# Design review: nanobody variants against a type II secretion system chaperone

The target was the bacterial type II secretion system chaperone protein (Type_III_yscG) from Shewanella.

Target sequence: MKIETKKLLAELAMIAIGQHQYSQAESIAASLSSDSQFTEIVASIRSLSLMNRGQYQAALDLLEPLALEHQDLICFTVLCADELGLATKLDFWLAKAAQSSSQSLQAFATSYQAP

Starting nanobody sequence: EVQLVESGGGVVQPGGSLRLSCAASGFIISSRAMYWYRQAAGIERELIASIMRSGRAGYVDSVKGRFTISRDNSENTMYLQMNSLRAEDTGLYYCAKAEMRVYIGGGVYDRIDYWGQGTLVTVSS

Folding the sequences together gives this model.
Amino acid sequence: MKIETKKLLAELAMIAIGQHQYSQAESIAASLSSDSQFTEIVASIRSLSLMNRGQYQAALDLLEPLALEHQDLICFTVLCADELGLATKLDFWLAKAAQSSSQSLQAFATSYQAP
Amino acid sequence: EVQLVESGGGVVQPGGSLRLSCAASGFIISSRAMYWYRQAAGIERELIASIMRSGRAGYVDSVKGRFTISRDNSENTMYLQMNSLRAEDTGLYYCAKAEMRVYIGGGVYDRIDYWGQGTLVTVSS
Repeated sequence: MKIETKKLLAELAMIAIGQHQYSQAESIAASLSSDSQFTEIVASIRSLSLMNRGQYQAALDLLEPLALEHQDLICFTVLCADELGLATKLDFWLAKAAQSSSQSLQAFATSYQAP
Repeated sequence: EVQLVESGGGVVQPGGSLRLSCAASGFIISSRAMYWYRQAAGIERELIASIMRSGRAGYVDSVKGRFTISRDNSENTMYLQMNSLRAEDTGLYYCAKAEMRVYIGGGVYDRIDYWGQGTLVTVSS
């Protein structure tokens, strides 16, 4: 499967989640999970699906082993920690977002801390 | 059936205070992120305050320090305490309920599924 086709499938998985088609999103995530270039987006698909079904602890458990190496996952970890009321984890992941090299992630952390 | 009913709007002088209420039915208000929006005449609705499931509050700069969002879970009601009101605070105030999060352009955003009908706040001398 070509890399551009895999990127399209990842986008379709996100659309499916927005339409409550969680089994379809998981089928796509599973098909991409053997490709290490897609580790980050597979985790994004799975965590968003779990979060929208109220399974925040399962999402956080999936995210935390990956978020230090995959900084785009940090926004999901922050949201899950906040939803679970885990203040120490929330502070930890907000600090990681603020210290990241990503300007968009820094902006996320700033707006989250200073509402 | 989900419903959001705002109340507490009225006419107030500059520097005055009002407390808005948003009575929720059909869901537990603490189970969702909740928001206050306002709409001045001829302008799009703007987010002004948020309260997350955890109870964390957020505010835009124009109301920060003057407005306080809160909720009372026993009455299933969200509040907006508005102090030091200014003429530019005049508008229709809506409460809003998030349903789900969506991932767009590398960011995660809340999708609003229900809006109240609004309560009018007029700040004039």

Every structure and binding outcome here is a computed prediction, not a measurement.

## 1. R53Y, A57I, M100Y

Together, R53Y, A57I and M100Y within the binding region were predicted to disfavor binding relative to the starting design. Originally, binder R53 formed a salt bridge with target E83, M100 lay against target G18, H20 and N52, and A57 grazed target P115. The candidate could not be placed reliably, so the lost charge pair was only one possible cause.

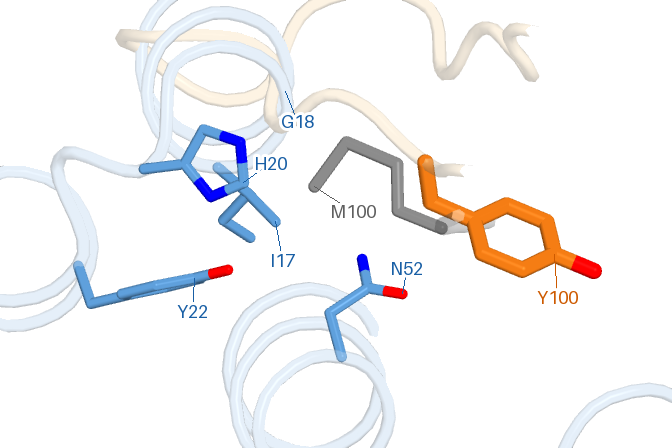
M100Y overlaid on the earlier pose near target G18, H20 and N52, with the old side chain gray, the new one orange and target residues blue. The close-ups each come from a single predicted structure, whose polar contacts are dashed; the text counts only contacts that most of the models share.

## 2. G58N, E99D, R101L

The short version for G58N, E99D and R101L: better predicted binding. In CDR3, L101 gave up arginine's salt bridge to target E83 but kept the backbone hydrogen bond to target N52 and packed against M51 as well as L79. Leucine plausibly suited those nonpolar neighbors. Binder N58 settled against target P115, while D99 made no lasting contact. All three substitutions entered the current lead.

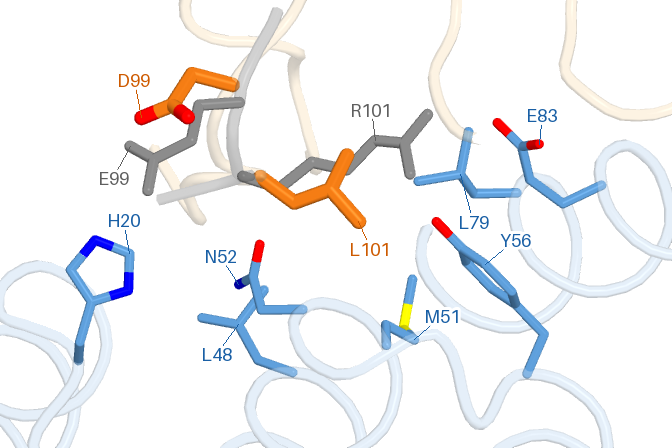
R101L and E99D with target H20, M51, N52, L79 and E83.

## 3. S54E, M100T, Y103F

When introduced into the current lead, S54E, M100T and Y103F severely impaired predicted binding. Binder S54 had hydrogen-bonded to the backbone of target D82 beside E83, so glutamate may have been repelled. Binder M100 had covered the target patch around G18, and Y103 had rested on target M14, C75 and F76. No dependable pose emerged, and the effects could not be separated.

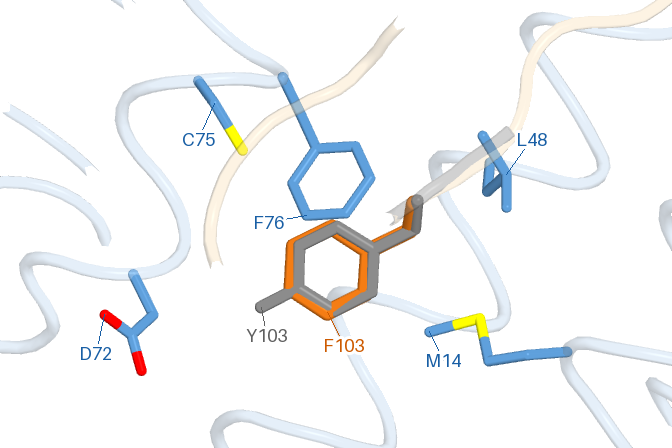
Y103F with target M14, C75 and F76.

## 4. M52R, G107L, D110E

M52R, G107L and D110E had a roughly neutral influence on predicted binding and were not kept. Binder R52 turned packing against target D82 into a salt bridge and hydrogen-bonded to target Y112. Binder L107 reached target C75, S104, L105 and F108, where glycine had made little contact, while position 110 stayed unengaged. Contacts lost by binder Y103, G105 and Y109 may have offset the gains.

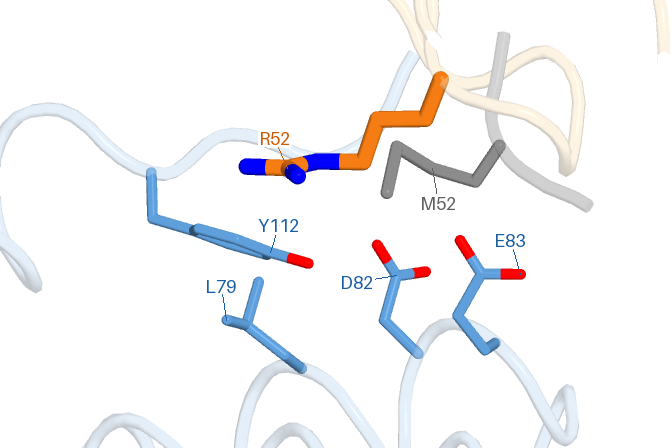
M52R with target D82, E83 and Y112.

## 5. M52R, M100F, G107L

For M52R, M100F and G107L, the prediction was worse binding. Binder R52 paired with target D82 and E83, L107 repeated its contacts, and the same neighboring contacts disappeared. Binder F100 added target Y22 to methionine's partners. Comparison with candidate 4 cast suspicion on the phenylalanine, although position 110 also differed and the contacts did not explain the decline.

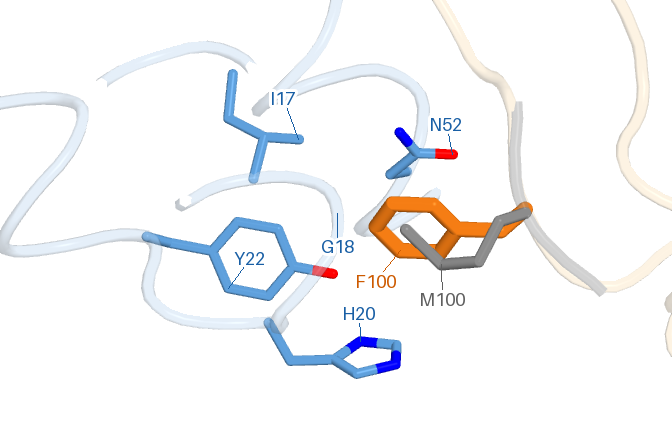
M100F with target I17, G18, H20, Y22 and N52.

## 6. R32E, R53G, G107Y

Introducing R32E, R53G and G107Y greatly impaired modelled binding and left no reliable pose. Glycine removed the binder side chain that had lain against target Y56 and E83, a plausible cost. Binder R32, in CDR1, had only brushed target N52, and G107 had been similarly peripheral.

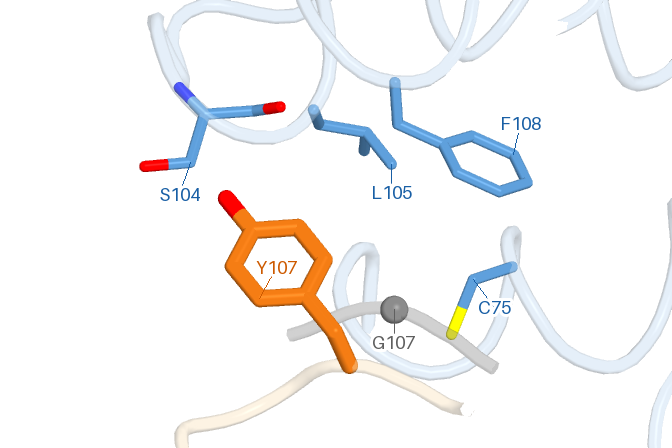
G107Y with target C75, S104, L105 and F108.

## 7. R53K, N58G, L101D

R53K, N58G and L101D were predicted to disfavor binding strongly. Binder L101 had sat on target M51 and L79, a nonpolar surface near acidic E83 that would probably accept aspartate poorly. The other substitutions altered residues touching target Y56, E83 and P115. Without a trustworthy pose, the cause remained uncertain.

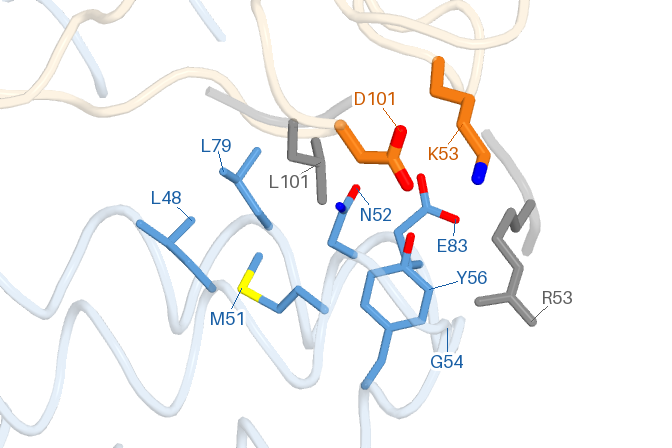
L101D and R53K with target M51, Y56, L79 and E83.

## 8. G107Y

The short version for G107Y alone: worse predicted binding. The tyrosine leaned on target S104, but binder G105 lost its backbone hydrogen bond to that residue, and binder Y103 and V108 both lost contact with target C75. A bulky ring in place of flexible glycine seemed to unsettle the surrounding loop.

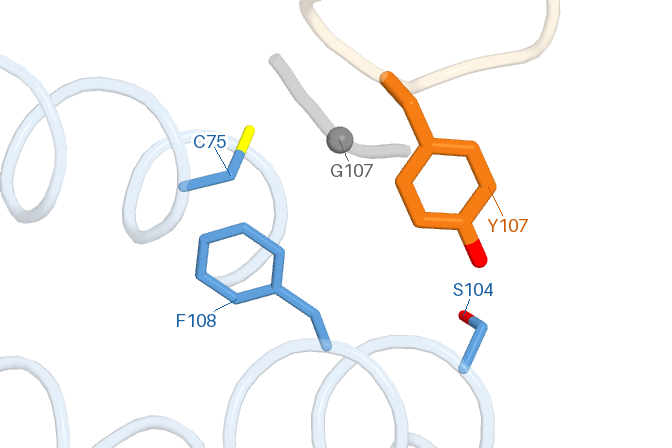
G107Y with target C75, S104 and F108.

## 9. Y103R, G105P, V108I

Placed in CDR3, Y103R, G105P and V108I sharply impaired predicted binding, and the pose was unresolved. Binder Y103 and V108 had together covered target M14, C75, F76 and L79. Arginine may have brought charge onto that hydrophobic surface, isoleucine may have crowded it, and proline may have disrupted the backbone hydrogen bond to target S104.

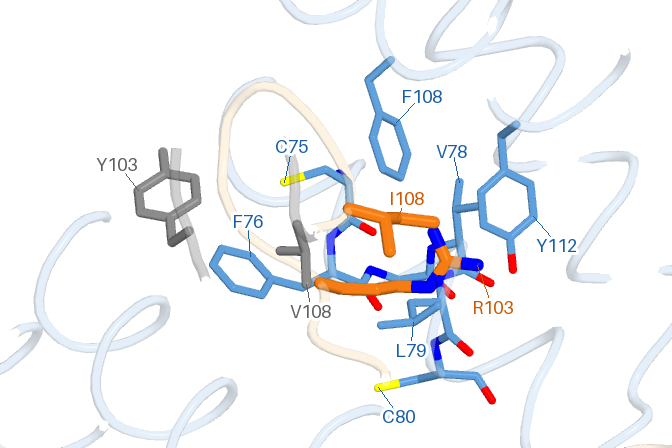
Y103R and V108I overlaid on the earlier pose near target C75, F76, L79 and F108.

## 10. N58G, M100T, L101I

N58G, M100T and L101I within the binding region were predicted to favor binding. Binder I101 retained leucine's contacts and added target L48 and Y56, suggesting a closer fit. The smaller T100 packed less widely than methionine but hydrogen-bonded to target H20, while G58 largely released target P115. The candidate became the current lead even though binder G105 lost its bond to target S104 and binder D110 approached the like-charged target E83.

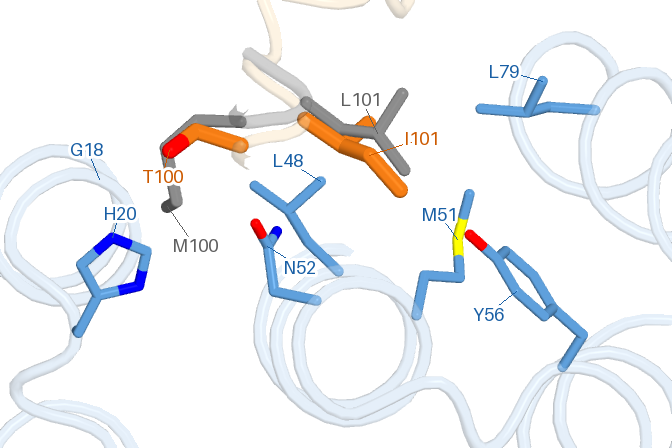
L101I and M100T with target G18, H20, L48, M51, Y56 and L79.

## 11. S54H, R56V, Y103V

For S54H, R56V and Y103V, much worse binding was predicted, with no credible pose. Binder S54 and R56 had held target D82 through a hydrogen bond and a salt bridge. Valine could not preserve that charge pair, and at 103 it was probably too short to span target M14, C75 and F76.

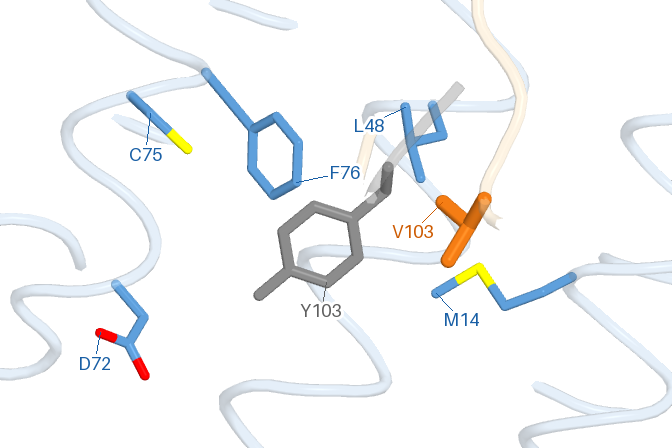
Y103V with target M14, C75 and F76.

## 12. S54Y, Y103W, R111H

When introduced together, S54Y, Y103W and R111H impaired computed binding. Binder Y54 traded serine's hydrogen bond to target D82 for packing against target L84 and G85. Binder W103 kept target M14 and F76 but exchanged C75 for S44, and H111 lost arginine's bond to the backbone of target G18. Binder T100 also lost its bond to target H20, so the new packing may not have repaid the polar losses.

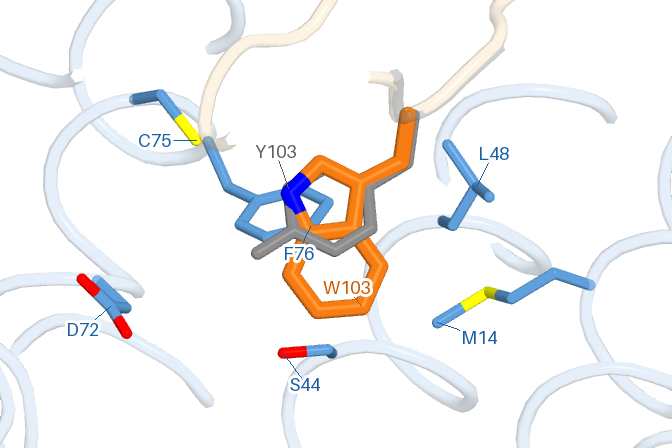
Y103W with target M14, S44, C75 and F76.

## 13. T100I, G106Q, V108F

T100I, G106Q and V108F in CDR3 heavily disfavored predicted binding. Binder V108 had nestled among target C75, F76, L79 and F108, where phenylalanine may have been too large. Isoleucine at 100 lacked the hydroxyl for bonding to target H20, and Q106 replaced a flexible glycine that had made little contact. No reliable pose supported any one explanation.

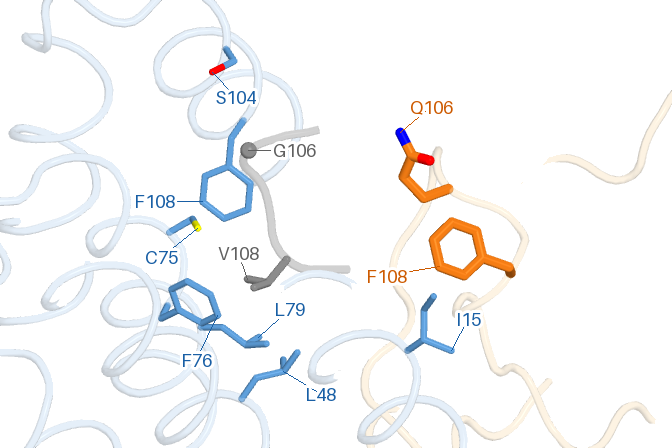
V108F and G106Q overlaid on the earlier pose near target C75, F76, L79, S104 and F108.

## 14. M52R

The short version for M52R alone: better predicted binding. In CDR2, arginine preserved methionine's packing against target D82 and E83 and added a salt bridge to E83. Charge complementarity probably outweighed the loss of binder T100's hydrogen bond to target H20. In candidates 4 and 5, accompanying substitutions or the different background may have masked this benefit. R52 joined the current lead.

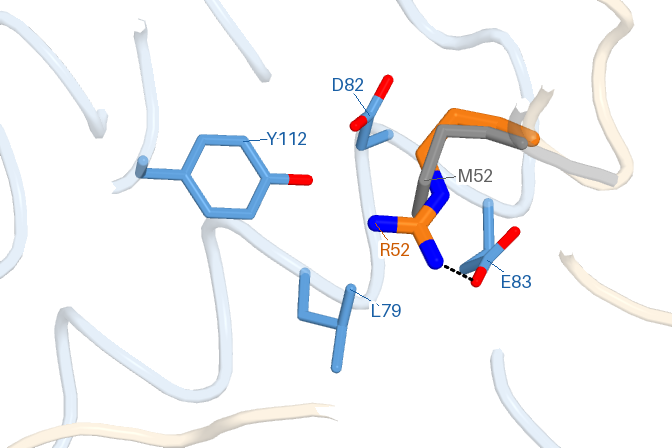
M52R with target L79, D82 and E83.

## 15. R56P, T100S, V108A

Introducing R56P, T100S and V108A greatly impaired predicted binding. Binder P56 lost the salt bridge to target D82, S100 barely reached target G18, and A108 retained target C75 and F76 but lost L79 and F108. New hydrogen bonds from binder S54 and D99 apparently could not compensate.

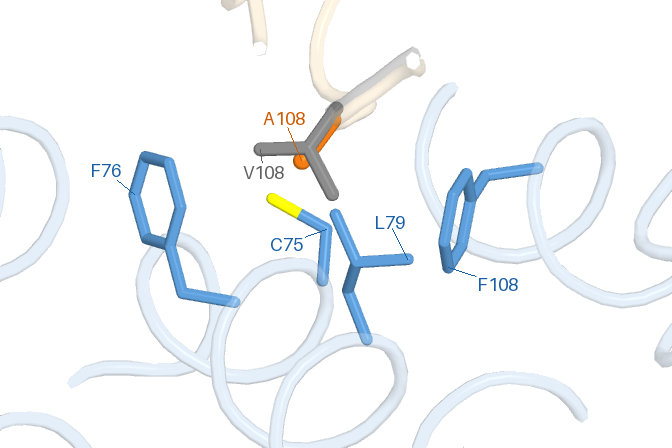
V108A with target C75, F76, L79 and F108.

## 16. R52Y, G107Q, Y109I

R52Y, G107Q and Y109I were predicted to disfavor binding by a wide margin. Binder Y52 lost the salt bridge and only skimmed target D82 and E83. Binder I109 gave up tyrosine's packing against target F108, Q107 found no stable partner, and I101 slipped off target L79. Losses across both loops probably outweighed binder R56's new contacts with target Y112.

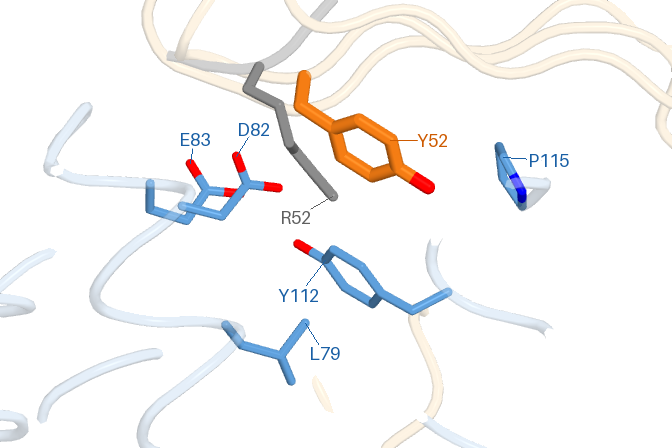
R52Y with target D82, E83 and P115.

## 17. R56H, I101Y, G105Q

For R56H, I101Y and G105Q, the prediction was better binding. Binder Y101 lost target L48 but kept M51, Y56, L79 and the backbone bond to N52, adding hydrogen bonds to target Y56 and E83. A ring tipped with a hydroxyl plausibly suited this nonpolar patch with its polar rim. Binder H56 replaced the salt bridge to target D82 with a hydrogen bond, while Q105, like glycine, only grazed target S104. All three were kept, with their individual contributions unresolved.

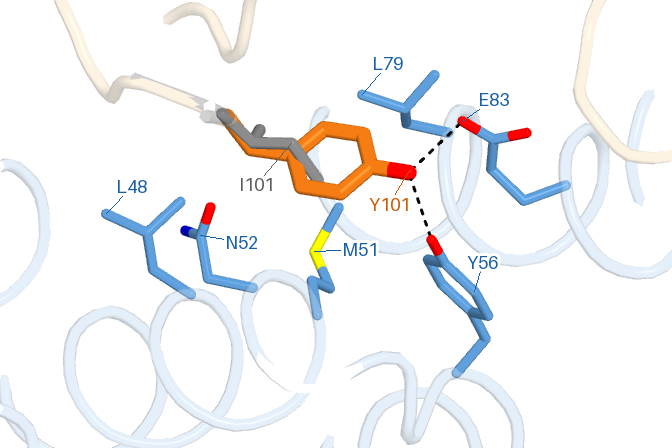
I101Y with target M51, N52, Y56, L79 and E83.

## The resulting design

Candidate 17 ranked best overall, with far better predicted binding than the start. It differed from the start by M52R, R56H, E99D, M100T, R101Y and G105Q, and its interface was modelled with confidence.

Final sequence: EVQLVESGGGVVQPGGSLRLSCAASGFIISSRAMYWYRQAAGIERELIASIRRSGHAGYVDSVKGRFTISRDNSENTMYLQMNSLRAEDTGLYYCAKADTYVYIQGGVYDRIDYWGQGTLVTVSS

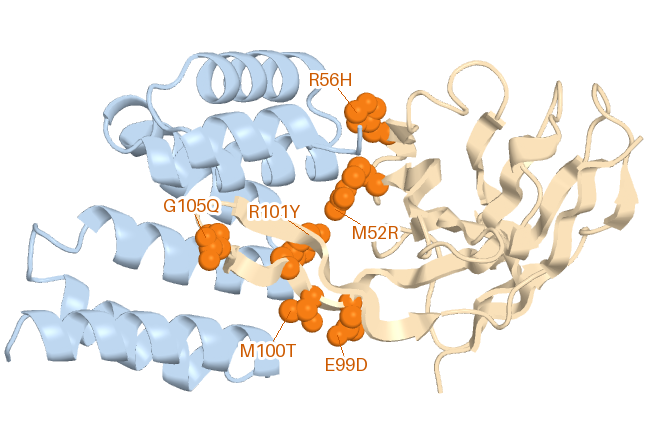
The whole final complex, with the target pale blue, the binder pale orange and side chains that differ from the start as orange spheres.

## What this target wanted from a binder

The predictions favored positive or hydrogen-bonding CDR2 side chains facing target D82 and E83: binder R52, R53, S54 and either histidine or arginine at 56. Only M52R showed its benefit as a single substitution.

In CDR3, they favored leucine, isoleucine or tyrosine at 101 against target M51 and L79, with tyrosine also bonding to the rim. Binder Y103 and the compact V108 covered the hydrophobic surface around target C75 and F76. Binder Y109 supplied a ring against target F108, and R111 hydrogen-bonded to the backbone of target G18.

The predictions argued against tyrosine at binder position 107. Less certainly, because these substitutions came in groups, they disfavored acidic residues at 54 or 101, aromatic residues at 52 or 100, replacing R53 or Y103, and making V108 larger or smaller.